How does an antibody hold on to a surface that is crowded with negative charge yet broken up by greasy patches? That is the problem posed by this site on the very-short-patch-repair endonuclease from Armatimonas, where mostly helical stretches set glutamates beside valine, leucine and phenylalanine. All structures and binding effects here come from computer prediction, and none from laboratory measurement.

The target sequence: MRDVARRLRHEATDAERVLWELLRGRRCFGYRFLRQRALGVYVVDFYCPALHLAVEVDGGVHEQEGVWQRDAHREAWLLERGVTVVHLTNEEVFAGESEALYRQLLLAVGKYV

The starting antibody Fv: VH: EVQLQQSGPELVKPGASVKMSCKASGYTFTDYYMHWVKQKPGQGLEWIGYIRPKKGTAKYNEKFKGKATLTSDKSSSTAYMELSSLTSEDSAVYYCARESYDTYWGQGTLVTVSA VL: DIVMTQSPATLSVTPGDRVSLSCRASQSIFFFLHWYRQKSHESPRLLIKYASTLSSGIPSRFSGSGSGSDFTLSINSVEPEDVGVYYCQNNFRSPRTFGSGTKLEIK

This is the structural model for those sequences.
Amino acid sequence: MRDVARRLRHEATDAERVLWELLRGRRCFGYRFLRQRALGVYVVDFYCPALHLAVEVDGGVHEQEGVWQRDAHREAWLLERGVTVVHLTNEEVFAGESEALYRQLLLAVGKYV
Amino acid sequence: EVQLQQSGPELVKPGASVKMSCKASGYTFTDYYMHWVKQKPGQGLEWIGYIRPKKGTAKYNEKFKGKATLTSDKSSSTAYMELSSLTSEDSAVYYCARESYDTYWGQGTLVTVSA
Amino acid sequence: DIVMTQSPATLSVTPGDRVSLSCRASQSIFFFLHWYRQKSHESPRLLIKYASTLSSGIPSRFSGSGSGSDFTLSINSVEPEDVGVYYCQNNFRSPRTFGSGTKLEIK
């Protein structure tokens, strides 16, 4: 059980590293993303100030720990402050379909490219 | 440690089919796509497609539609590729690969099509 | 399909040389370009991902540059272990396509 949990955390970190490669250096249509941005009492994985967009990678560990209920409160708090949150699974990040992923992010905030 | 173990070499006759396997270990099988790549002797690399183990769906290079069928078995963490209607042009080494931040490759399966 | 064109086809060098391998895409793939090296009788090994990021365990003598449609893999001081065939790969969209390769040899 401990080995499975350690593996899942490692794979979630791997997915965050891939997503950072896709977002760093204004690679997503020129938008600047920041890592581990504090928004009030919450920290989001990636945040684009210009779009008011947070992007997070949800791993299997979060699903196992009942993250759904805590995320709902957090989601509502962020939405009230005008922040859109996009959640990506590890698989979605690892697919290597980067153009589709960028389009998904922009569409979440009503932008078309 | 991530490992991809492919099935052994195959010697087959023209017109037959062959099914090869790629057994994954050291990671969560359903979190990653599994890619397949063809390499004819002394030649370069050609992408065949991928299987999405979580959903059981595949995407193919148009050149391999009708030739290759990609499947997987979540319970055994194994990806499969079947090649049909074999000809001498199908003689090659076939690799499976898990693509992510780091990419891992199987050791390859040699298929030889001989009359 | 995105065609990847590599040059030169073969590059013969002396240990210690600085070399550059070229890869050109038939249309912009932005920075979605990977470089692989394949030694004789081995599986390919990822060297550079996303045009310029070193893969884990790859020596710093390797570097990648370029974006859009023109990419370069550089080795700032070739070592005998660097012999092999180098492939660039489009990782922007399906189908994933590889260049025909550049064979690196030691004189």

Residues are numbered sequentially along each chain. Each candidate adds mutations to the baseline, the best design so far, and is compared with it.

Do tyrosine in place of heavy-chain Thr28 and asparagine in place of light-chain Thr53 damage the interface? No, predicted binding holds. Thr28 hydrogen-bonds to the target's Glu11, whereas the tyrosine finds no lasting partner. Asn53 keeps the hydrogen bond to the target's Glu21 but loses the packing. Those lost contacts seem dispensable, and the baseline stays.

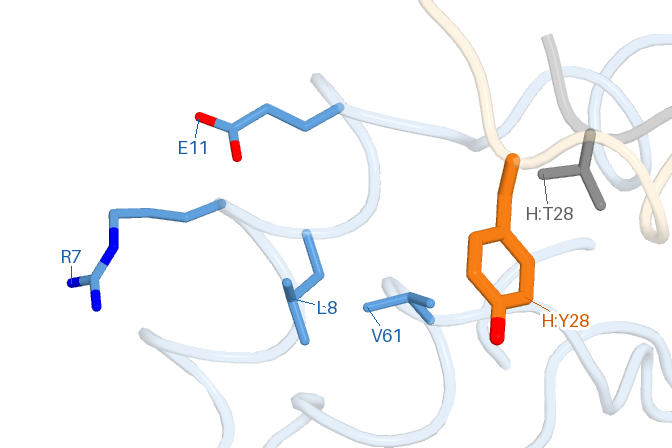
Heavy-chain Thr28 to tyrosine near target Arg7, Leu8 and Glu11, with the old side chain gray, the new one orange and target residues blue. Dashes in these pictures mark polar contacts in a single prediction; the text counts only contacts that most of the models share.

Would tryptophan in place of heavy-chain Tyr101, with asparagine in place of light-chain Ser52, be a step backward? No, the model suggests standing still. In the third heavy-chain binding loop, tryptophan covers the same target residues as tyrosine: Asp14, Arg17, Val18 and Glu21. Asn52 turns a glancing contact with the target's Arg24 into a hydrogen bond, without evident reward.

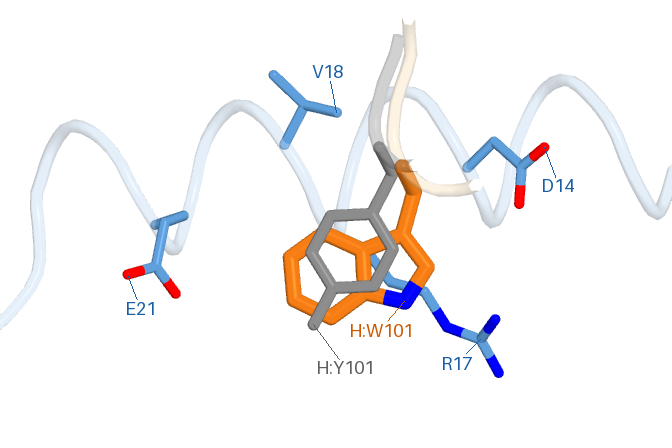
Heavy-chain Tyr101 to tryptophan, with target Asp14, Arg17, Val18 and Glu21.

Do arginine in place of heavy-chain Tyr101 and lysine in place of light-chain Ser94 weaken binding? Yes, severely, by prediction. Positive charges look attractive on an acidic target, but they displace a packed ring and a hydrogen bond to the target's Glu97. The model cannot place this antibody reliably, and either mutation could be responsible.

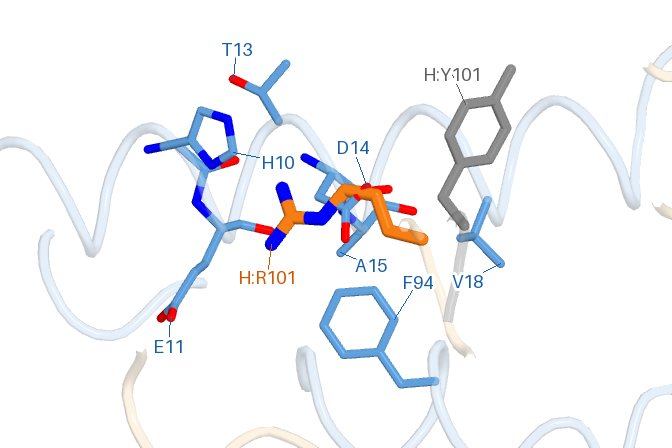
Heavy-chain Tyr101 to arginine, laid onto the baseline's pose, with target Glu11, Asp14, Val18 and Phe94.

What verdict describes the predicted effect of phenylalanine in place of heavy-chain Tyr32 and glutamate in place of light-chain Arg93? Decline. Tyr32 rests against the target's Glu11 and Phe94, and Arg93 forms a salt bridge with its Glu99. Reversing that charge plausibly causes repulsion, though the new pose is uncertain and the missing hydroxyl may matter too.

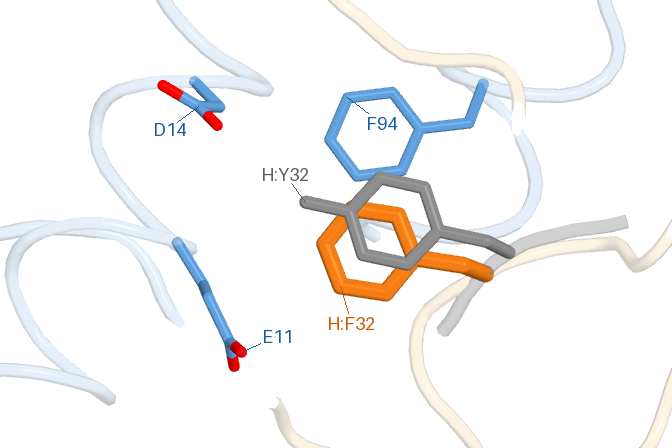
Heavy-chain Tyr32 to phenylalanine, with target Glu11, Asp14 and Phe94.

Would leucine in place of heavy-chain Ser100 and tyrosine in place of light-chain Phe32 be a gain or a loss? A large predicted loss. Ser100 sits against the target's Phe94, and Phe32 against its Leu22, Ser98 and Tyr102. Both replacements add bulk where the fit may already be close, but no trustworthy pose emerges to confirm this.

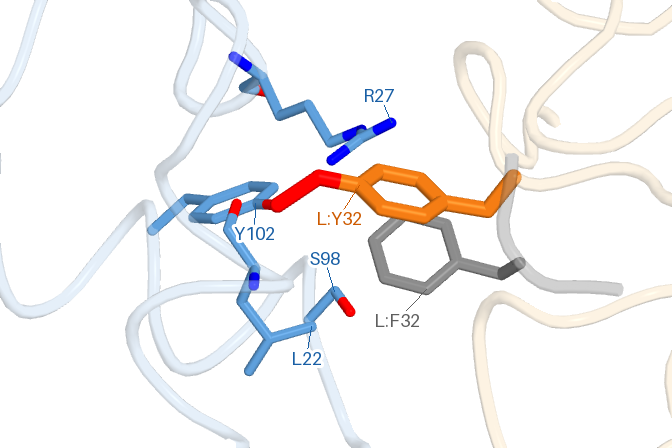
Light-chain Phe32 to tyrosine, with target Leu22, Arg27, Ser98 and Tyr102.

Suppose the light chain takes lysine in place of Tyr50 and leucine in place of Arg96: is that an upgrade? No, a steep computed downgrade. Tyr50 lies against the target's Glu21, while Arg96 binds its Ala95 backbone and pairs with Glu97. Leucine's side chain can make neither bond, a possible reason the model finds no convincing arrangement.

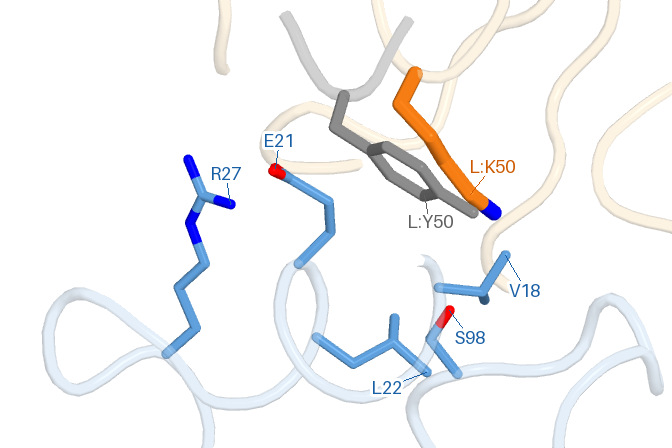
Light-chain Tyr50 to lysine, with target Val18, Glu21 and Leu22.

Does the interface suffer when the heavy chain has lysine in place of Glu99 and phenylalanine in place of Tyr101? No, binding likely holds in the model. The glutamate only grazes the target's Phe94, and the lysine makes no steady contact, so its charge appears unused. Phe101 retains the target's Arg17 and Val18 while releasing Asp14 and Glu21.

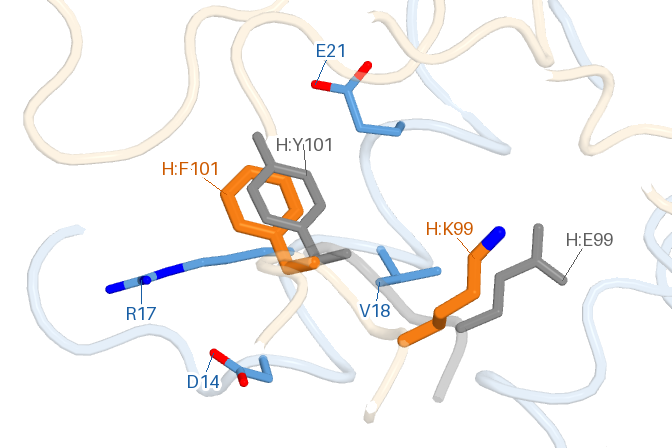
Heavy-chain Tyr101 to phenylalanine and Glu99 to lysine, with target Asp14, Arg17, Val18 and Glu21.

Is phenylalanine in place of heavy-chain Tyr101, with lysine in place of light-chain Phe92, a step backward? No, the prediction hardly moves. Phe101 packs against the target's Arg17, Val18 and Glu21. Lys92 merely brushes the target's Glu99, which the old ring leaned on. Elsewhere, heavy-chain Lys54 and Ser100 gain polar contacts, but the starting design remains the baseline.

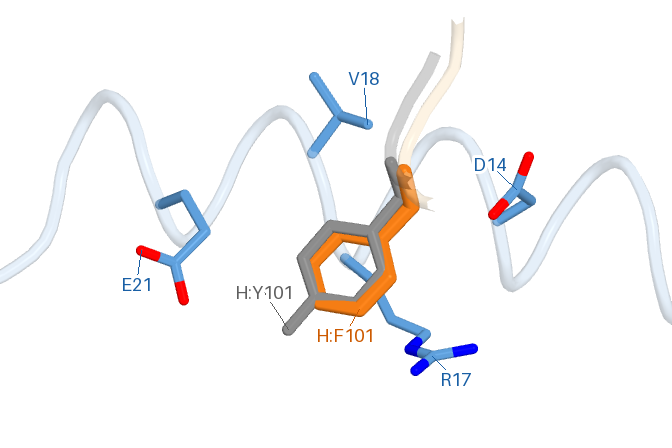
Heavy-chain Tyr101 to phenylalanine, with target Asp14, Arg17, Val18 and Glu21.

In the light chain, do asparagine in place of Phe30 and leucine in place of Phe92 weaken binding? No, they are predicted to strengthen it. Neither residue at position 30 touches the target consistently, and leucine packs against its Glu99 just as phenylalanine does. The contacts do not explain the gain. Both mutations enter the baseline.

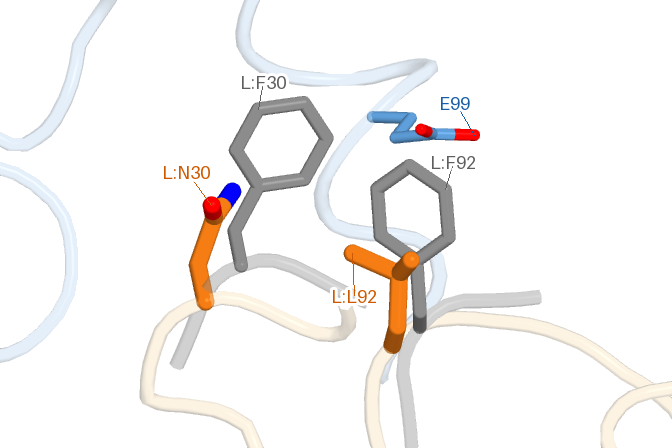
Light-chain Phe92 to leucine and Phe30 to asparagine, with target Glu99.

What is predicted for lysine in place of heavy-chain Tyr101 and aspartate in place of light-chain Phe31? Collapse. The rings pack against the target's Arg17, Val18 and Glu21, and against its Arg27, respectively. Charged replacements yield no dependable pose. This echoes arginine at 101 and suggests a preference for rings there, although both candidates carry a second mutation.

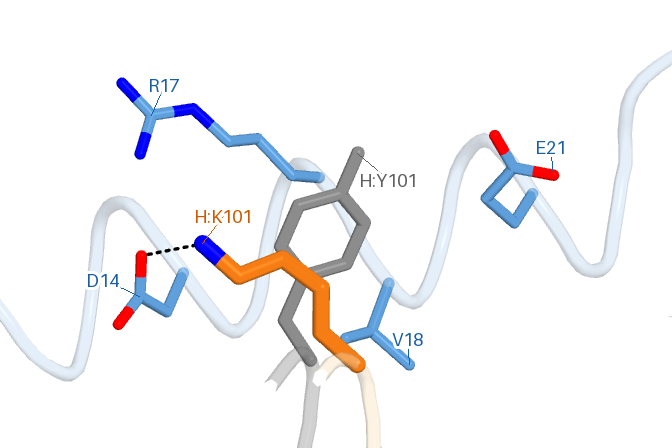
Heavy-chain Tyr101 to lysine, with target Asp14, Arg17, Val18 and Glu21.

Are tryptophan in place of heavy-chain Tyr101 and glycine in place of light-chain Asn30 a gain or a loss? Neither, as modelled. The larger ring adds the target's Asp14 to the existing contacts, while glycine, like asparagine, has no steady partner. The baseline is unchanged.

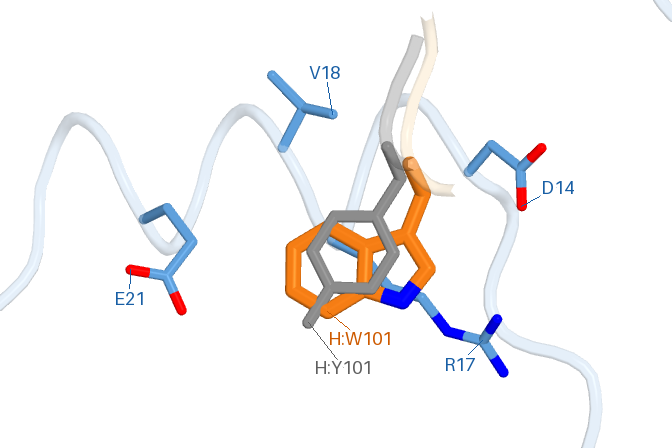
Heavy-chain Tyr101 to tryptophan, with target Asp14, Arg17, Val18 and Glu21.

Suppose tryptophan in place of heavy-chain Tyr101 comes with tyrosine in place of light-chain Ser52: an upgrade? No, a predicted wash. Tryptophan again reaches the target's Asp14, and position 52 swaps a faint touch on its Arg24 for one on Arg27. More aromatic surface alone seems to buy little.

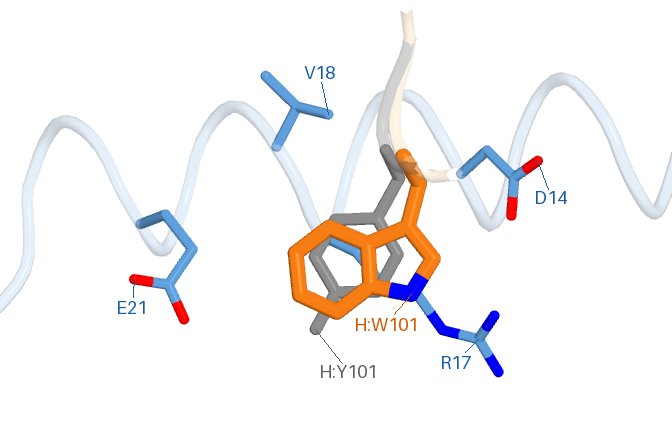
Heavy-chain Tyr101 to tryptophan beside target Asp14, Arg17, Val18 and Glu21.

Do phenylalanine in place of heavy-chain Tyr101 and isoleucine in place of light-chain Phe31 damage the interface? No, predicted binding benefits greatly. The antibody shifts: position 101 leaves the target's Arg17, Val18 and Glu21 for Asp14 and Phe94, and position 31 moves from Arg27 to Glu21. Heavy-chain Tyr32 gains a hydrogen bond to the target's Glu11, heavy-chain Tyr50 reaches Glu97, and heavy-chain Asp31 releases Asn90.

Phe101 appears in two earlier neutral candidates, so the gain may need isoleucine or the combination, but neither mutation is isolated. Both join the baseline.

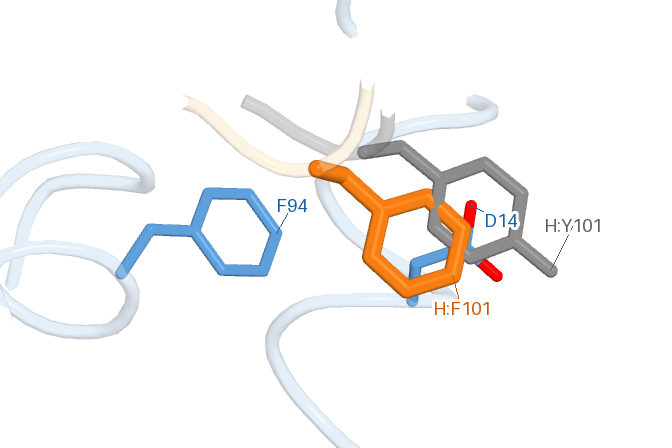
Heavy-chain Tyr101 to phenylalanine, with the old binder laid onto the new pose, beside target Asp14 and Phe94.

Would glycine in place of both heavy-chain Ser100 and light-chain Ser94 be a step backward? Yes, computed binding worsens sharply. In the baseline, Ser100 hydrogen-bonds to the target's Glu91, and Ser94 to its Glu97 and Gly96 backbone. The glycines lose these bonds and the pose shifts, suggesting that small hydroxyls help anchor this acidic stretch.

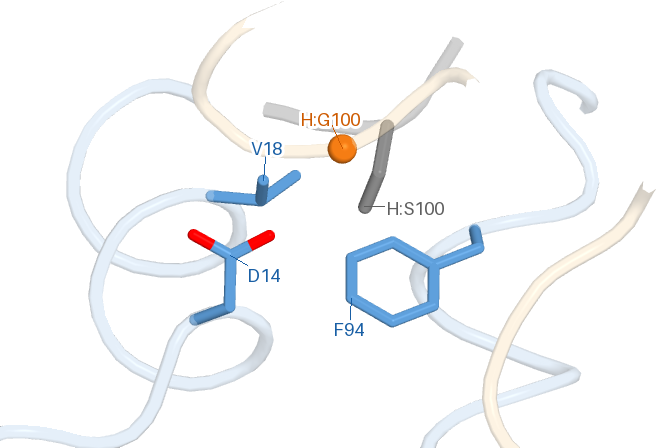
Heavy-chain Ser100 to glycine, with the old binder laid onto the new pose, beside target Asp14, Val18 and Phe94.

Do alanine in place of light-chain Leu92 and lysine in place of light-chain Arg96 weaken binding? Yes, greatly, the model predicts. Leu92 packs against the target's Ser98 and bonds to it through the backbone, whereas alanine rests on Glu99 in a shifted pose. Arg96 bonds to the target's Phe94 and Ala95 backbone, but lysine engages Gly96 instead. Arginine's branched tip may matter beyond its charge.

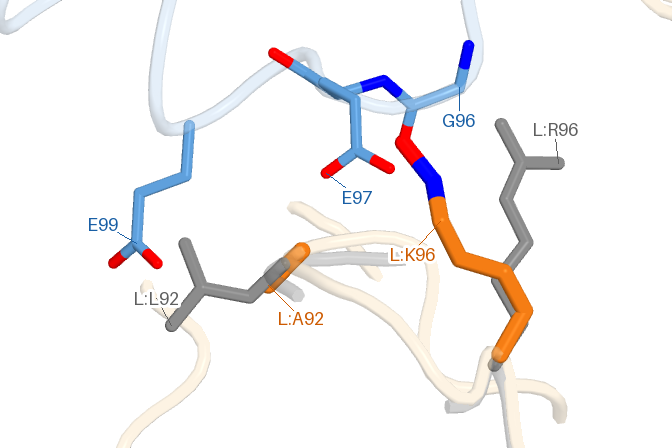
Light-chain Leu92 to alanine and Arg96 to lysine, with the old binder laid onto the new pose, beside target Gly96, Glu97 and Glu99.

What word sums up the prediction for threonine in place of heavy-chain Ser100 and leucine in place of light-chain Phe32? Plunge. The pose moves, and threonine packs against the target's Phe94 instead of bonding to Glu91. Leucine only skims the target, where phenylalanine covers Val18, Glu21 and Leu22. Either position could be sensitive to shape.

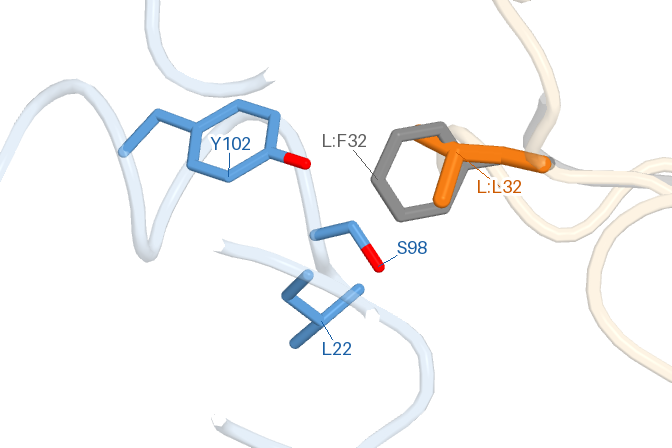
Light-chain Phe32 to leucine, with the old binder laid onto the new pose, beside target Leu22, Ser98 and Tyr102.

The best design carries heavy-chain Phe101 and light-chain Asn30, Ile31 and Leu92. It has a confidently modelled interface and is predicted to bind far better than the start.

Its sequence: VH: EVQLQQSGPELVKPGASVKMSCKASGYTFTDYYMHWVKQKPGQGLEWIGYIRPKKGTAKYNEKFKGKATLTSDKSSSTAYMELSSLTSEDSAVYYCARESFDTYWGQGTLVTVSA VL: DIVMTQSPATLSVTPGDRVSLSCRASQSINIFLHWYRQKSHESPRLLIKYASTLSSGIPSRFSGSGSGSDFTLSINSVEPEDVGVYYCQNNLRSPRTFGSGTKLEIK

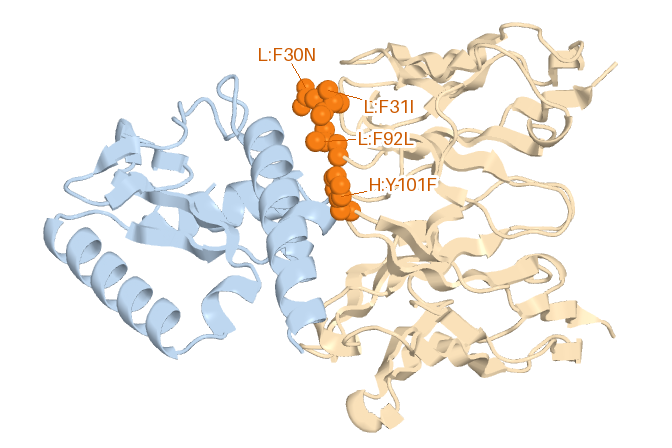
The final complex, with the target pale blue, the binder pale orange and the side chains that differ from the start as orange spheres.

So what does this target want? The predictions favor a ring at heavy-chain 101, with phenylalanine against the target's Asp14 and Phe94, and nonpolar light-chain Ile31 and Phe32 across its Val18, Glu21 and Leu22 patch.

Along the target's stretch from Glu91 to Glu99, they favor well-placed hydrogen bonds and salt bridges. Heavy-chain Ser100 meets Glu91, light-chain Ser94 meets Glu97, and light-chain Arg93 pairs with Glu99, while light-chain Leu92 and Arg96 hold Ser98 and the nearby backbone. Heavy-chain tyrosines 32, 33 and 50 add both packing and hydrogen bonds.

With the caveat that every mutation is tested in a pair, the predictions discourage charge at heavy-chain 101 or light-chain 31, and replacing either serine, light-chain Phe32 or those two arginines. Adding lysine or arginine simply because the target is acidic brings no predicted gain in these candidates.